Q: What is the target?

A: It is a DsrE-like sulfur relay protein from Syntrophoarchaeum, and the binder is a nanobody.

Q: Here are the sequences, each numbered straight through rather than by an antibody scheme.

Target: MHELVFVIRDGFANSFNGTMMAASNLKQKGFDTAVVLVEEALAAVSKDIFRLSPLLEEDRDMIFSSWEKKGRPTDIKGLIKMAKDAGVAIYACKAWVENLGITELPEGVEVIEMPEFYEMLAHARTVIGSI

Starting nanobody: QVQLAETGGGLVQPGGARTLSCAASESIFDLDSIGWYRQAPGKPRELVAEIVWDGIILYGDSLKGRFTISRDNAANTVNLQMNNLAPEDTALYYCNAMLYVNGQFKDYWGQGTQVTVSS

Predicted complex (target, then binder):
């Protein structure tokens, strides 16, 4: 069971960046963190789509430049690798793996069954939605 | 390089209150986390309170309800309000920040400020 569980539902780059940075930071501080990908988040990973939310997309160059200056990844696989290297557990919701017909996931992403996912949420110290 | 300076320590009576302040050399908005840890003699360092990224606030398990962390953006400080202090809260209190730099998370620590609760 994980202490801190982050759930990313939407497929936006800003949600991936914020969540993976927070989960990795806390993991480095000794918290047991996990990230669970559902719905559009899993679709974005499967399709390798990295778009900011509509309000932010018109500032894409500015935002991505800011991330690059700090050495932050600007793609989904880079963010997953950063979190994996920090020791964050990353899960794909099995229901959505099946709904989307996903046959392969990036290295470091594990499939989790719905009962195990809900059990994880019920026992977590803190559950945080997309940030 | 992030430099952190703690203030507000000292001697306090049981049941008393105290506010610690941490000033940072970088804008606290630019840090990936900032918070407070404490260490009593002969014990491991433990989390007191932490603010992460977009304002996620975490408290140590034994400290919930008595301590409150907050940011003062105008002063560029992170403050720890401690209430109902007991001798068990006697410790060296450290400010900590973390920043993602050159592909790595780096920790920065202040020198600490001593809080002593008289028995």
């Amino acid at each position: 069971m994980h202490e801190l569980v982050f759930v990313i539902r939407d497929g936006f780059a800003n949600s991936f960046n914020g969540t993976m940075m927070a989960a990795s930071n806390l993991k480095q501080k000794g918290f047991d963190t996990a990230v669970v990908l559902v719905e559009e988040a899993l679709a974005a990973v499967s399709k390798d789509i990295f778009r900011l939310s509509p309000l932010l997309e018109e500032d894409r160059d500015m935002i991505f430049s800011s991330w690059e200056k700090k050495g932050r990844p600007t793609d989904i696989k880079g963010l997953i690798k950063m979190a994996k290297d920090a020791g964050v557990a990353i899960y794909a919701c099995k229901a959505w793996v099946e709904n989307l017909g996903i046959t392969e996931l990036p290295e470091g992403v594990e499939v989790i069954e719905m009962p195990e996912f809900y059990e994880m949420l019920a026992h977590a110290r803190t559950v945080i939605g997309s940030i | 390089q992030v430099q952190l300076a703690e203030t507000g320590g000292g001697l306090v009576q049981p049941g008393g209150a105290r506010t610690l302040s941490c000033a940072a050399s970088e804008s606290i908005f630019d840090l990936d986390s900032i918070g407070w840890y404490r260490q009593a003699p002969g014990k491991p360092r433990e989390l007191v309170a932490e603010i992460v990224w977009d304002g996620i606030i975490l408290y140590g398990d034994s400290l919930k309800g008595r301590f409150t962390i907050s940011r003062d953006n105008a002063a560029n400080t992170v403050n720890l309000q401690m209430n109902n202090l007991a001798p068990e809260d006697t410790a060296l209190y450290y400010c900590n920040a973390m920043l993602y730099v050159n592909g790595q998370f780096k920790d920065y620590w202040g020198q600490g400020t001593q809080v002593t609760v008289s028995s």

Where is the site?

A: It centers on the target's helical stretch from Gly18 to Lys29, with Phe6, Phe31, Arg72 and Ile131 among the surrounding residues. Nothing is measured in a lab: the structures are modelled, and each effect is judged from the predicted interface.

Q: The first trial puts isoleucine in place of the nanobody's Glu50, Asp54 and Leu58, all in CDR2. What happens?

A: Glu50 forms a salt bridge with the target's Lys29, Asp54 has no steady contact, and Leu58 rests on its Leu4, Leu26 and Phe31. The change is predicted to improve binding and becomes the baseline. Ile50 still touches Lys29, Ile58 loses Leu4, and Ile54 reaches the target's Ile131. Trading charges for hydrocarbon probably suits this greasy patch, though no single substitution can be credited.

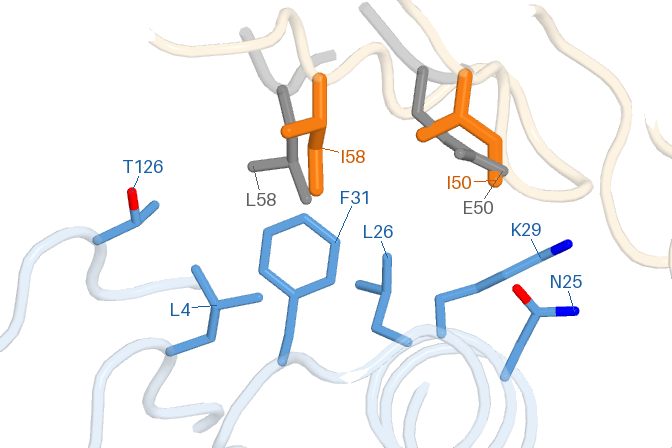
Isoleucine in place of Leu58 and Glu50, with old side chains gray, new ones orange, and target residues, including Leu26, Lys29 and Phe31, blue. Throughout, dashed lines are the polar contacts of just the one model drawn; some don't hold up in repeat predictions, and the text doesn't count them.

Q: What about leucine in place of Asp32 in CDR1, with tryptophan in place of Asn96 in CDR3?

A: Asp32 pairs with the target's Arg72, and Asn96 hydrogen-bonds to its Lys29. This variant is expected to be a far weaker binder, with no reliable placement. Lost polar partners or tryptophan's bulk could be responsible.

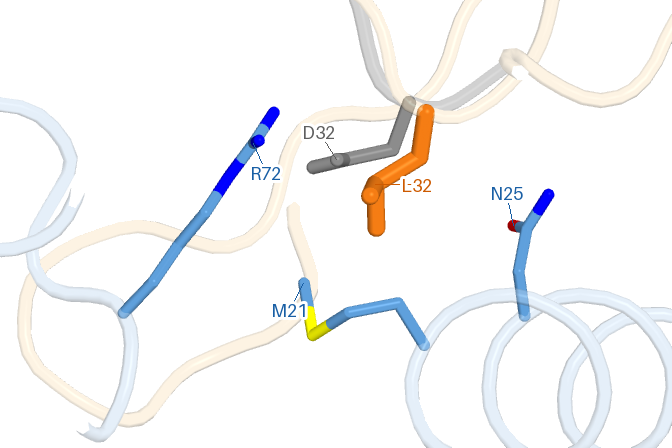
Leucine in place of Asp32, near the target's Met21, Asn25 and Arg72.

Q: And tyrosine in place of Val52, with phenylalanine in place of Asn96?

A: Val52 lies against the target's Ala22 and Leu26, while Asn96 holds its Lys29. The pair is computed to be highly unfavorable, and the model cannot settle on a complex. A ring at 96 is again suspect, but Tyr52 may contribute.

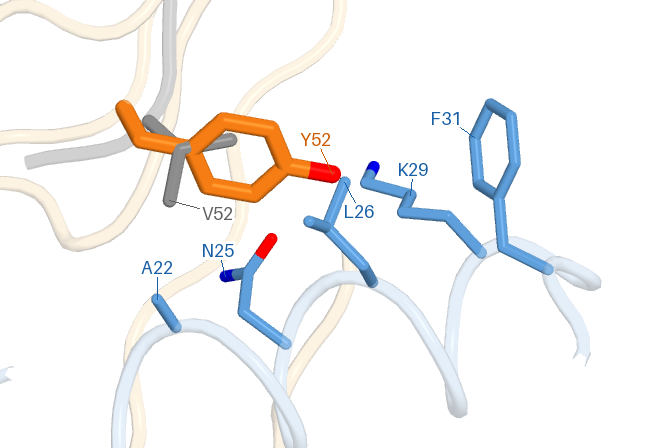
Tyrosine in place of Val52, laid onto the baseline pose near the target's Ala22, Leu26 and Phe31.

Q: How about serine in place of Asp32, tyrosine in place of Asn96 and valine in place of Tyr100?

A: Asp32 and Asn96 engage the target's Arg72 and Lys29, and Tyr100 in CDR3 covers its Met21, Gly71, Arg72 and Met82. These changes are predicted to impair binding severely, leaving the pose uncertain. Every aromatic at 96 accompanies such a loss, suggesting limited room, although it never changes alone.

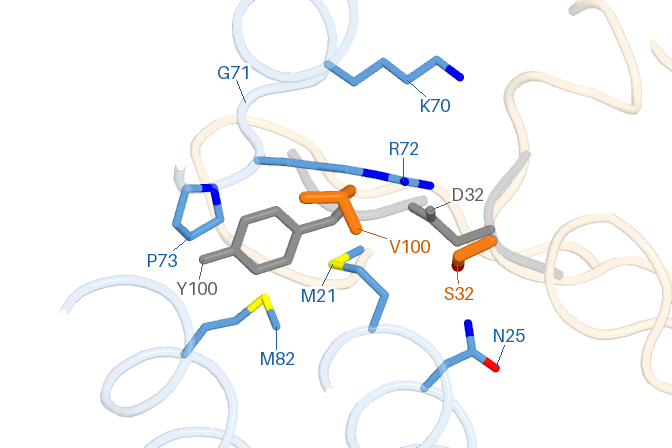
Valine in place of Tyr100 and serine in place of Asp32, laid onto the baseline pose near the target's Met21, Arg72 and Met82.

Q: What follows from phenylalanine in place of Val52 and tryptophan in place of Phe105?

A: Val52 meets the target's Ala22 and Leu26, and Phe105 in CDR3 spans its Met21, Ser24, Asn25, Gln28 and Met82. The result is expected to be a stronger binder and is the new baseline. Phe52 reaches Asn25, Leu26, Lys29 and Phe31, while Trp105 keeps the old contacts except Met82. The nanobody's Asn102 and Gly103 also gain backbone hydrogen bonds to the target's Lys70. Larger rings plausibly cover the helix better.

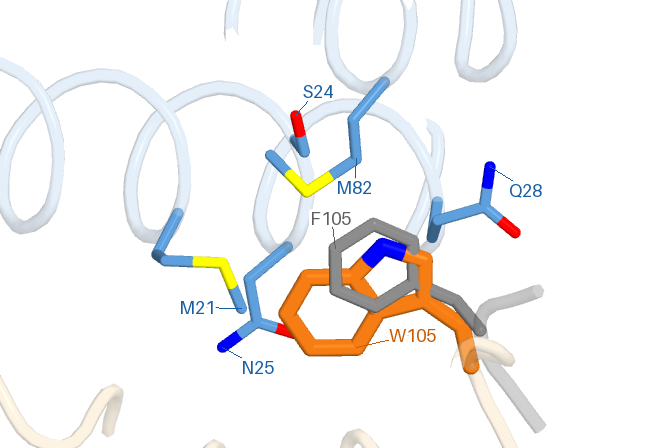
Tryptophan in place of Phe105, beside the target's Met21, Ser24, Asn25 and Gln28.

Q: Suppose lysine goes in place of Ile54, and glycine in place of Asp107?

A: Ile54 now nestles against the target's Phe6, Ala22 and Ile131, and Asp107 in CDR3 pairs with its Lys29. The combination is computed to be very unfavorable, with no trustworthy pose. Putting charge in a hydrophobic patch and removing a salt bridge could each be costly.

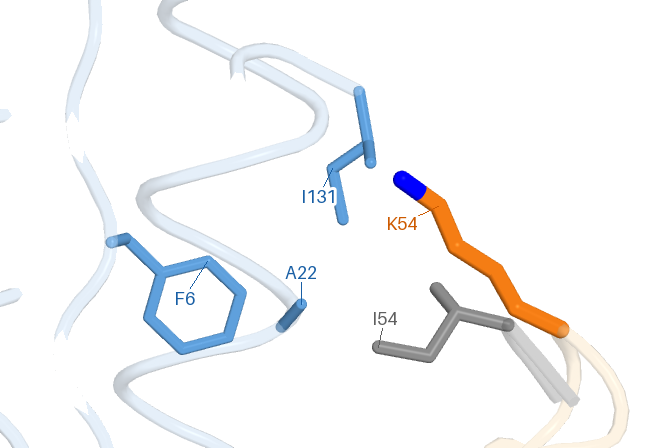
Lysine in place of Ile54, laid onto the baseline pose near the target's Phe6, Ala22 and Ile131.

Q: What of valine in place of Ile50, phenylalanine in place of Tyr59 and tryptophan in place of Asn102?

A: Ile50 touches the target's Lys29 and Phe31, Tyr59 grazes its Arg125, and Asn102 bonds to its Lys70 backbone. A much weaker binder is expected. Val50 loses Phe31, Phe59 has no steady partner, and Trp102 rests on the target's Gly71 without the backbone bond. Phe52 also leaves Phe31, so looser packing may be involved.

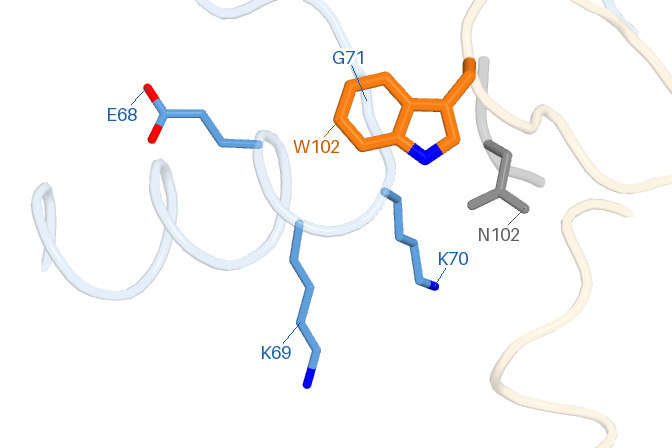
Tryptophan in place of Asn102, near the target's Lys70 and Gly71.

Q: And phenylalanine in place of Asp32, with leucine in place of Phe52?

A: Asp32 pairs with the target's Arg72 and bonds through its backbone to Asn25; Phe52 covers Asn25, Leu26, Lys29 and Phe31. Binding is predicted to be greatly impaired, and no dependable complex emerges. Phenylalanine cannot hydrogen-bond to arginine and leucine covers less surface, so either may matter.

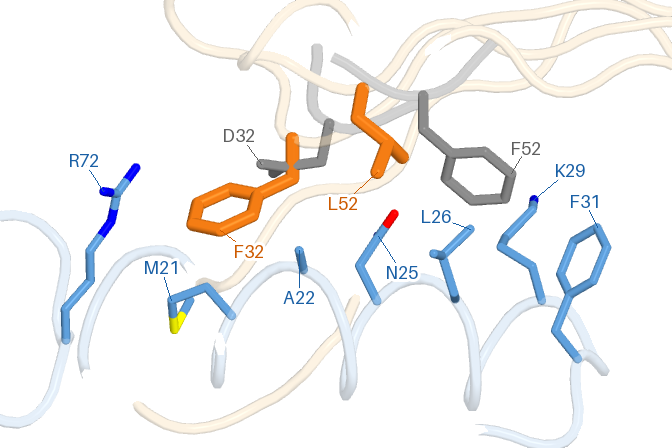
Leucine in place of Phe52 and phenylalanine in place of Asp32, near the target's Asn25, Phe31 and Arg72.

Q: What about leucine in place of Ile58 and phenylalanine in place of Tyr59?

A: Ile58 sits on the target's Phe31, and Tyr59 only brushes its Arg125. This is computed to be strongly unfavorable, with the pose unresolved. The contacts do not explain so large an effect.

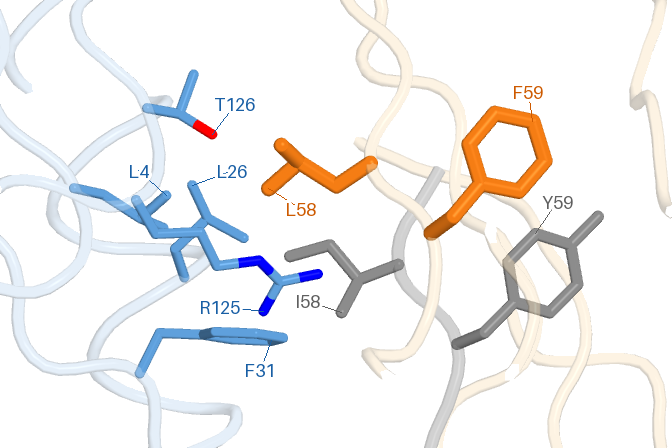
Leucine in place of Ile58 and phenylalanine in place of Tyr59, near the target's Phe31 and Arg125.

Q: How does valine in place of Phe52 fare with leucine in place of Ile58?

A: Both current residues touch the target's Phe31, with Phe52 also spanning Asn25, Leu26 and Lys29. Restoring the starting residues is predicted to impair binding. Val52 gains Ala22 but loses Lys29 and Phe31, while Leu58 adds Leu26. The smaller side chain at 52 may leave the helix less well covered.

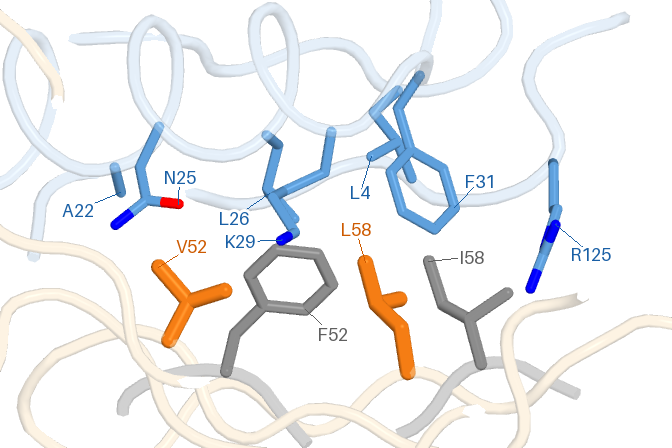
Valine in place of Phe52 and leucine in place of Ile58, near the target's Ala22, Leu26 and Phe31.

Q: What happens with leucine in place of Ile50, and glutamate in place of both Ile58 and Asp107?

A: Ile50 contacts the target's Lys29 and Phe31, Ile58 its Phe31, and Asp107 its Lys29. Predicted binding is about unchanged, so the baseline stays. Leu50 loses Phe31, Glu107 preserves the salt bridge, and Glu58 keeps Phe31 while pairing with the target's Arg125. Gains and losses may cancel.

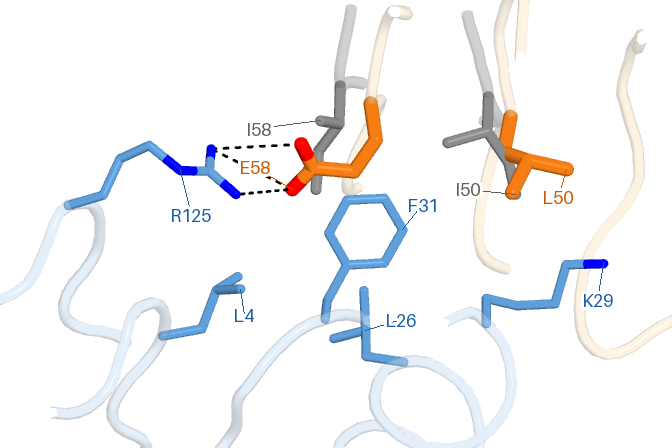
Glutamate in place of Ile58 and leucine in place of Ile50, near the target's Lys29, Phe31 and Arg125.

Q: And leucine in place of Ile58, with methionine in place of Tyr59?

A: Ile58 leans on the target's Phe31, and Tyr59 skims its Arg125. The variant is expected to be a much weaker binder and lacks a convincing pose. Leu58 accompanies a milder loss when Tyr59 remains, hinting that the tyrosine matters, perhaps by supporting the nanobody's own structure.

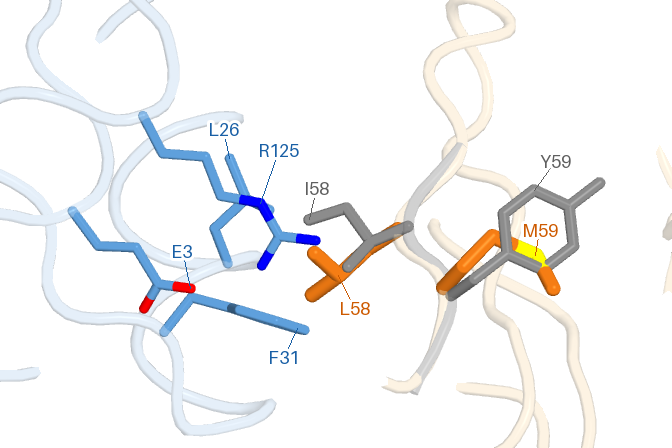
Leucine in place of Ile58 and methionine in place of Tyr59, laid onto the baseline pose near the target's Phe31 and Arg125.

Q: What about alanine in place of Phe52 and tyrosine in place of Gly103?

A: Phe52 lies across the target's helix and Phe31, and Gly103 bonds to its Lys70 backbone. Together these are predicted to impair binding sharply, leaving the placement unclear. Alanine removes a broad contact, and tyrosine may disturb a loop shape that needs glycine.

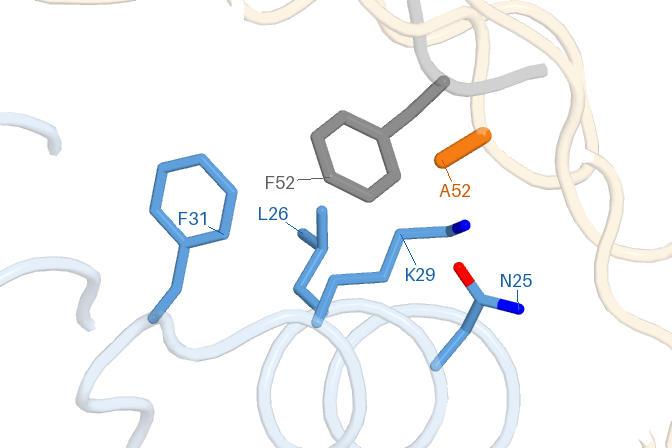
Alanine in place of Phe52, near the target's Asn25, Leu26, Lys29 and Phe31.

Q: How about tyrosine in place of Asp32 and phenylalanine in place of Tyr100?

A: Asp32 engages the target's Asn25 and Arg72, and Tyr100 its Met21, Arg72 and Met82. This pair is computed to be favorable and becomes the baseline. Tyr32 lies on Met21 and Asn25 and hydrogen-bonds to Arg72, while Phe100 adds Gly71. Tyrosine seemingly combines packing with a polar partner for arginine, which Leu32 and Phe32 cannot offer, though its share is not isolated.

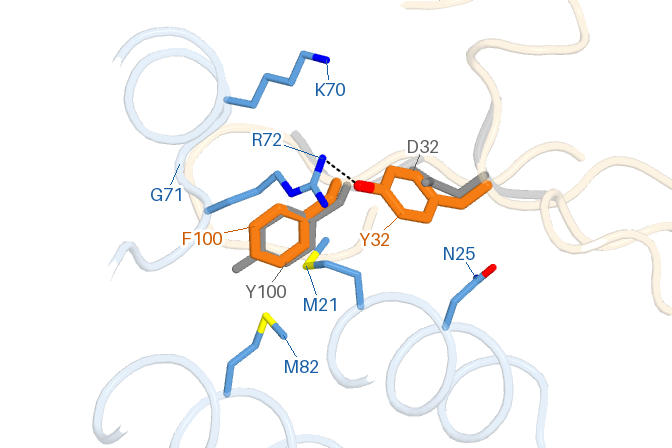
Phenylalanine in place of Tyr100 and tyrosine in place of Asp32, near the target's Met21, Asn25 and Arg72.

Q: What follows from asparagine in place of Ser33 and glutamate in place of Ile50?

A: Ser33 in CDR1 hardly reaches the target's Asn25 and Lys29, while Ile50 rests on its Lys29 and Phe31. Expect a far weaker binder. Asn33 hydrogen-bonds to Asn25 and touches Lys29; Glu50 regains its salt bridge but loses Phe31. That bridge may not repay the cost of burying a charge.

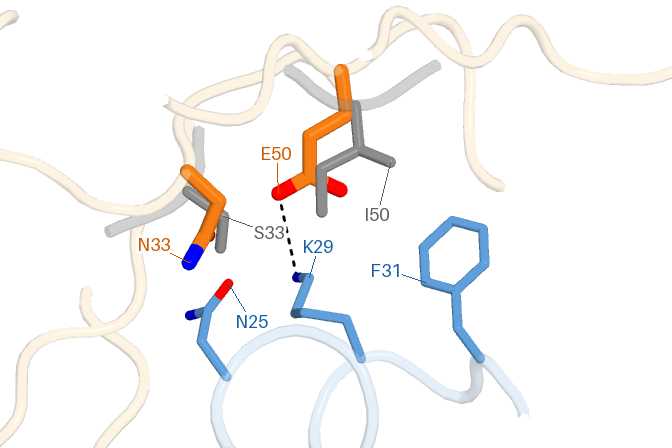
Asparagine in place of Ser33 and glutamate in place of Ile50, near the target's Asn25, Lys29 and Phe31.

Q: And asparagine in place of Ser33, with phenylalanine in place of Ile54?

A: Ser33 grazes the target's Asn25 and Lys29, and Ile54 meets its Phe6, Ala22 and Ile131. The change is computed to be roughly neutral, and the baseline stands. Asn33 bonds as before, and Phe54 adds the target's Leu26. This points to Glu50 as the previous trial's liability, unless Phe54 masks a cost of Asn33.

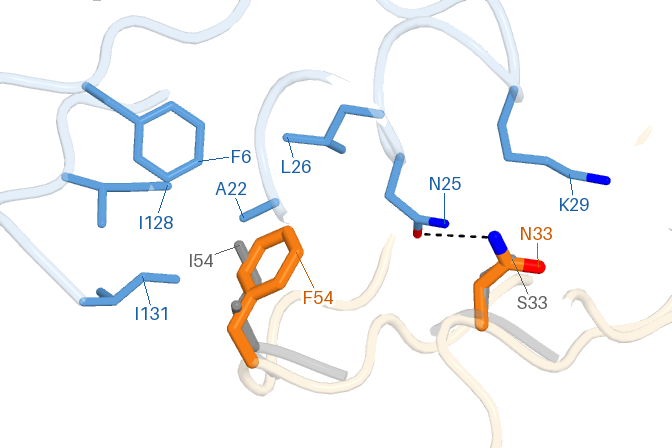
Phenylalanine in place of Ile54 and asparagine in place of Ser33, near the target's Phe6, Asn25, Leu26 and Ile131.

Q: Which design is best overall?

A: It carries Tyr32, Ile50, Phe52, Ile54, Ile58, Phe100 and Trp105. It is expected to be a far stronger binder than the start, with moderate confidence in the modelled interface.

Final nanobody: QVQLAETGGGLVQPGGARTLSCAASESIFDLYSIGWYRQAPGKPRELVAIIFWIGIIIYGDSLKGRFTISRDNAANTVNLQMNNLAPEDTALYYCNAMLFVNGQWKDYWGQGTQVTVSS

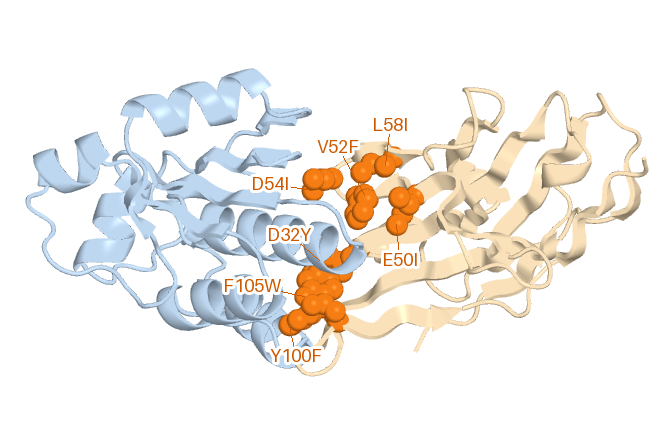
The final complex, with the target pale blue, the nanobody pale orange and side chains differing from the start as orange spheres.

Q: So what does this target want?

A: The predictions favor a hydrophobic CDR2, with isoleucine or leucine at 50, phenylalanine at 52 over the target's Leu26 and Phe31, and isoleucine or phenylalanine at 54 against its Phe6 and Ile131. Position 58 appears to accept isoleucine or glutamate. They also favor the nanobody's Tyr32, Phe100 and Trp105 around the target's Met21, with Asn96 and an acid at 107 facing its Lys29.

With the caution that substitutions come in groups, they argue against aromatics at 96, charges at 50 or 54, smaller residues at 52, bulk at 102 or 103, and replacing Tyr59.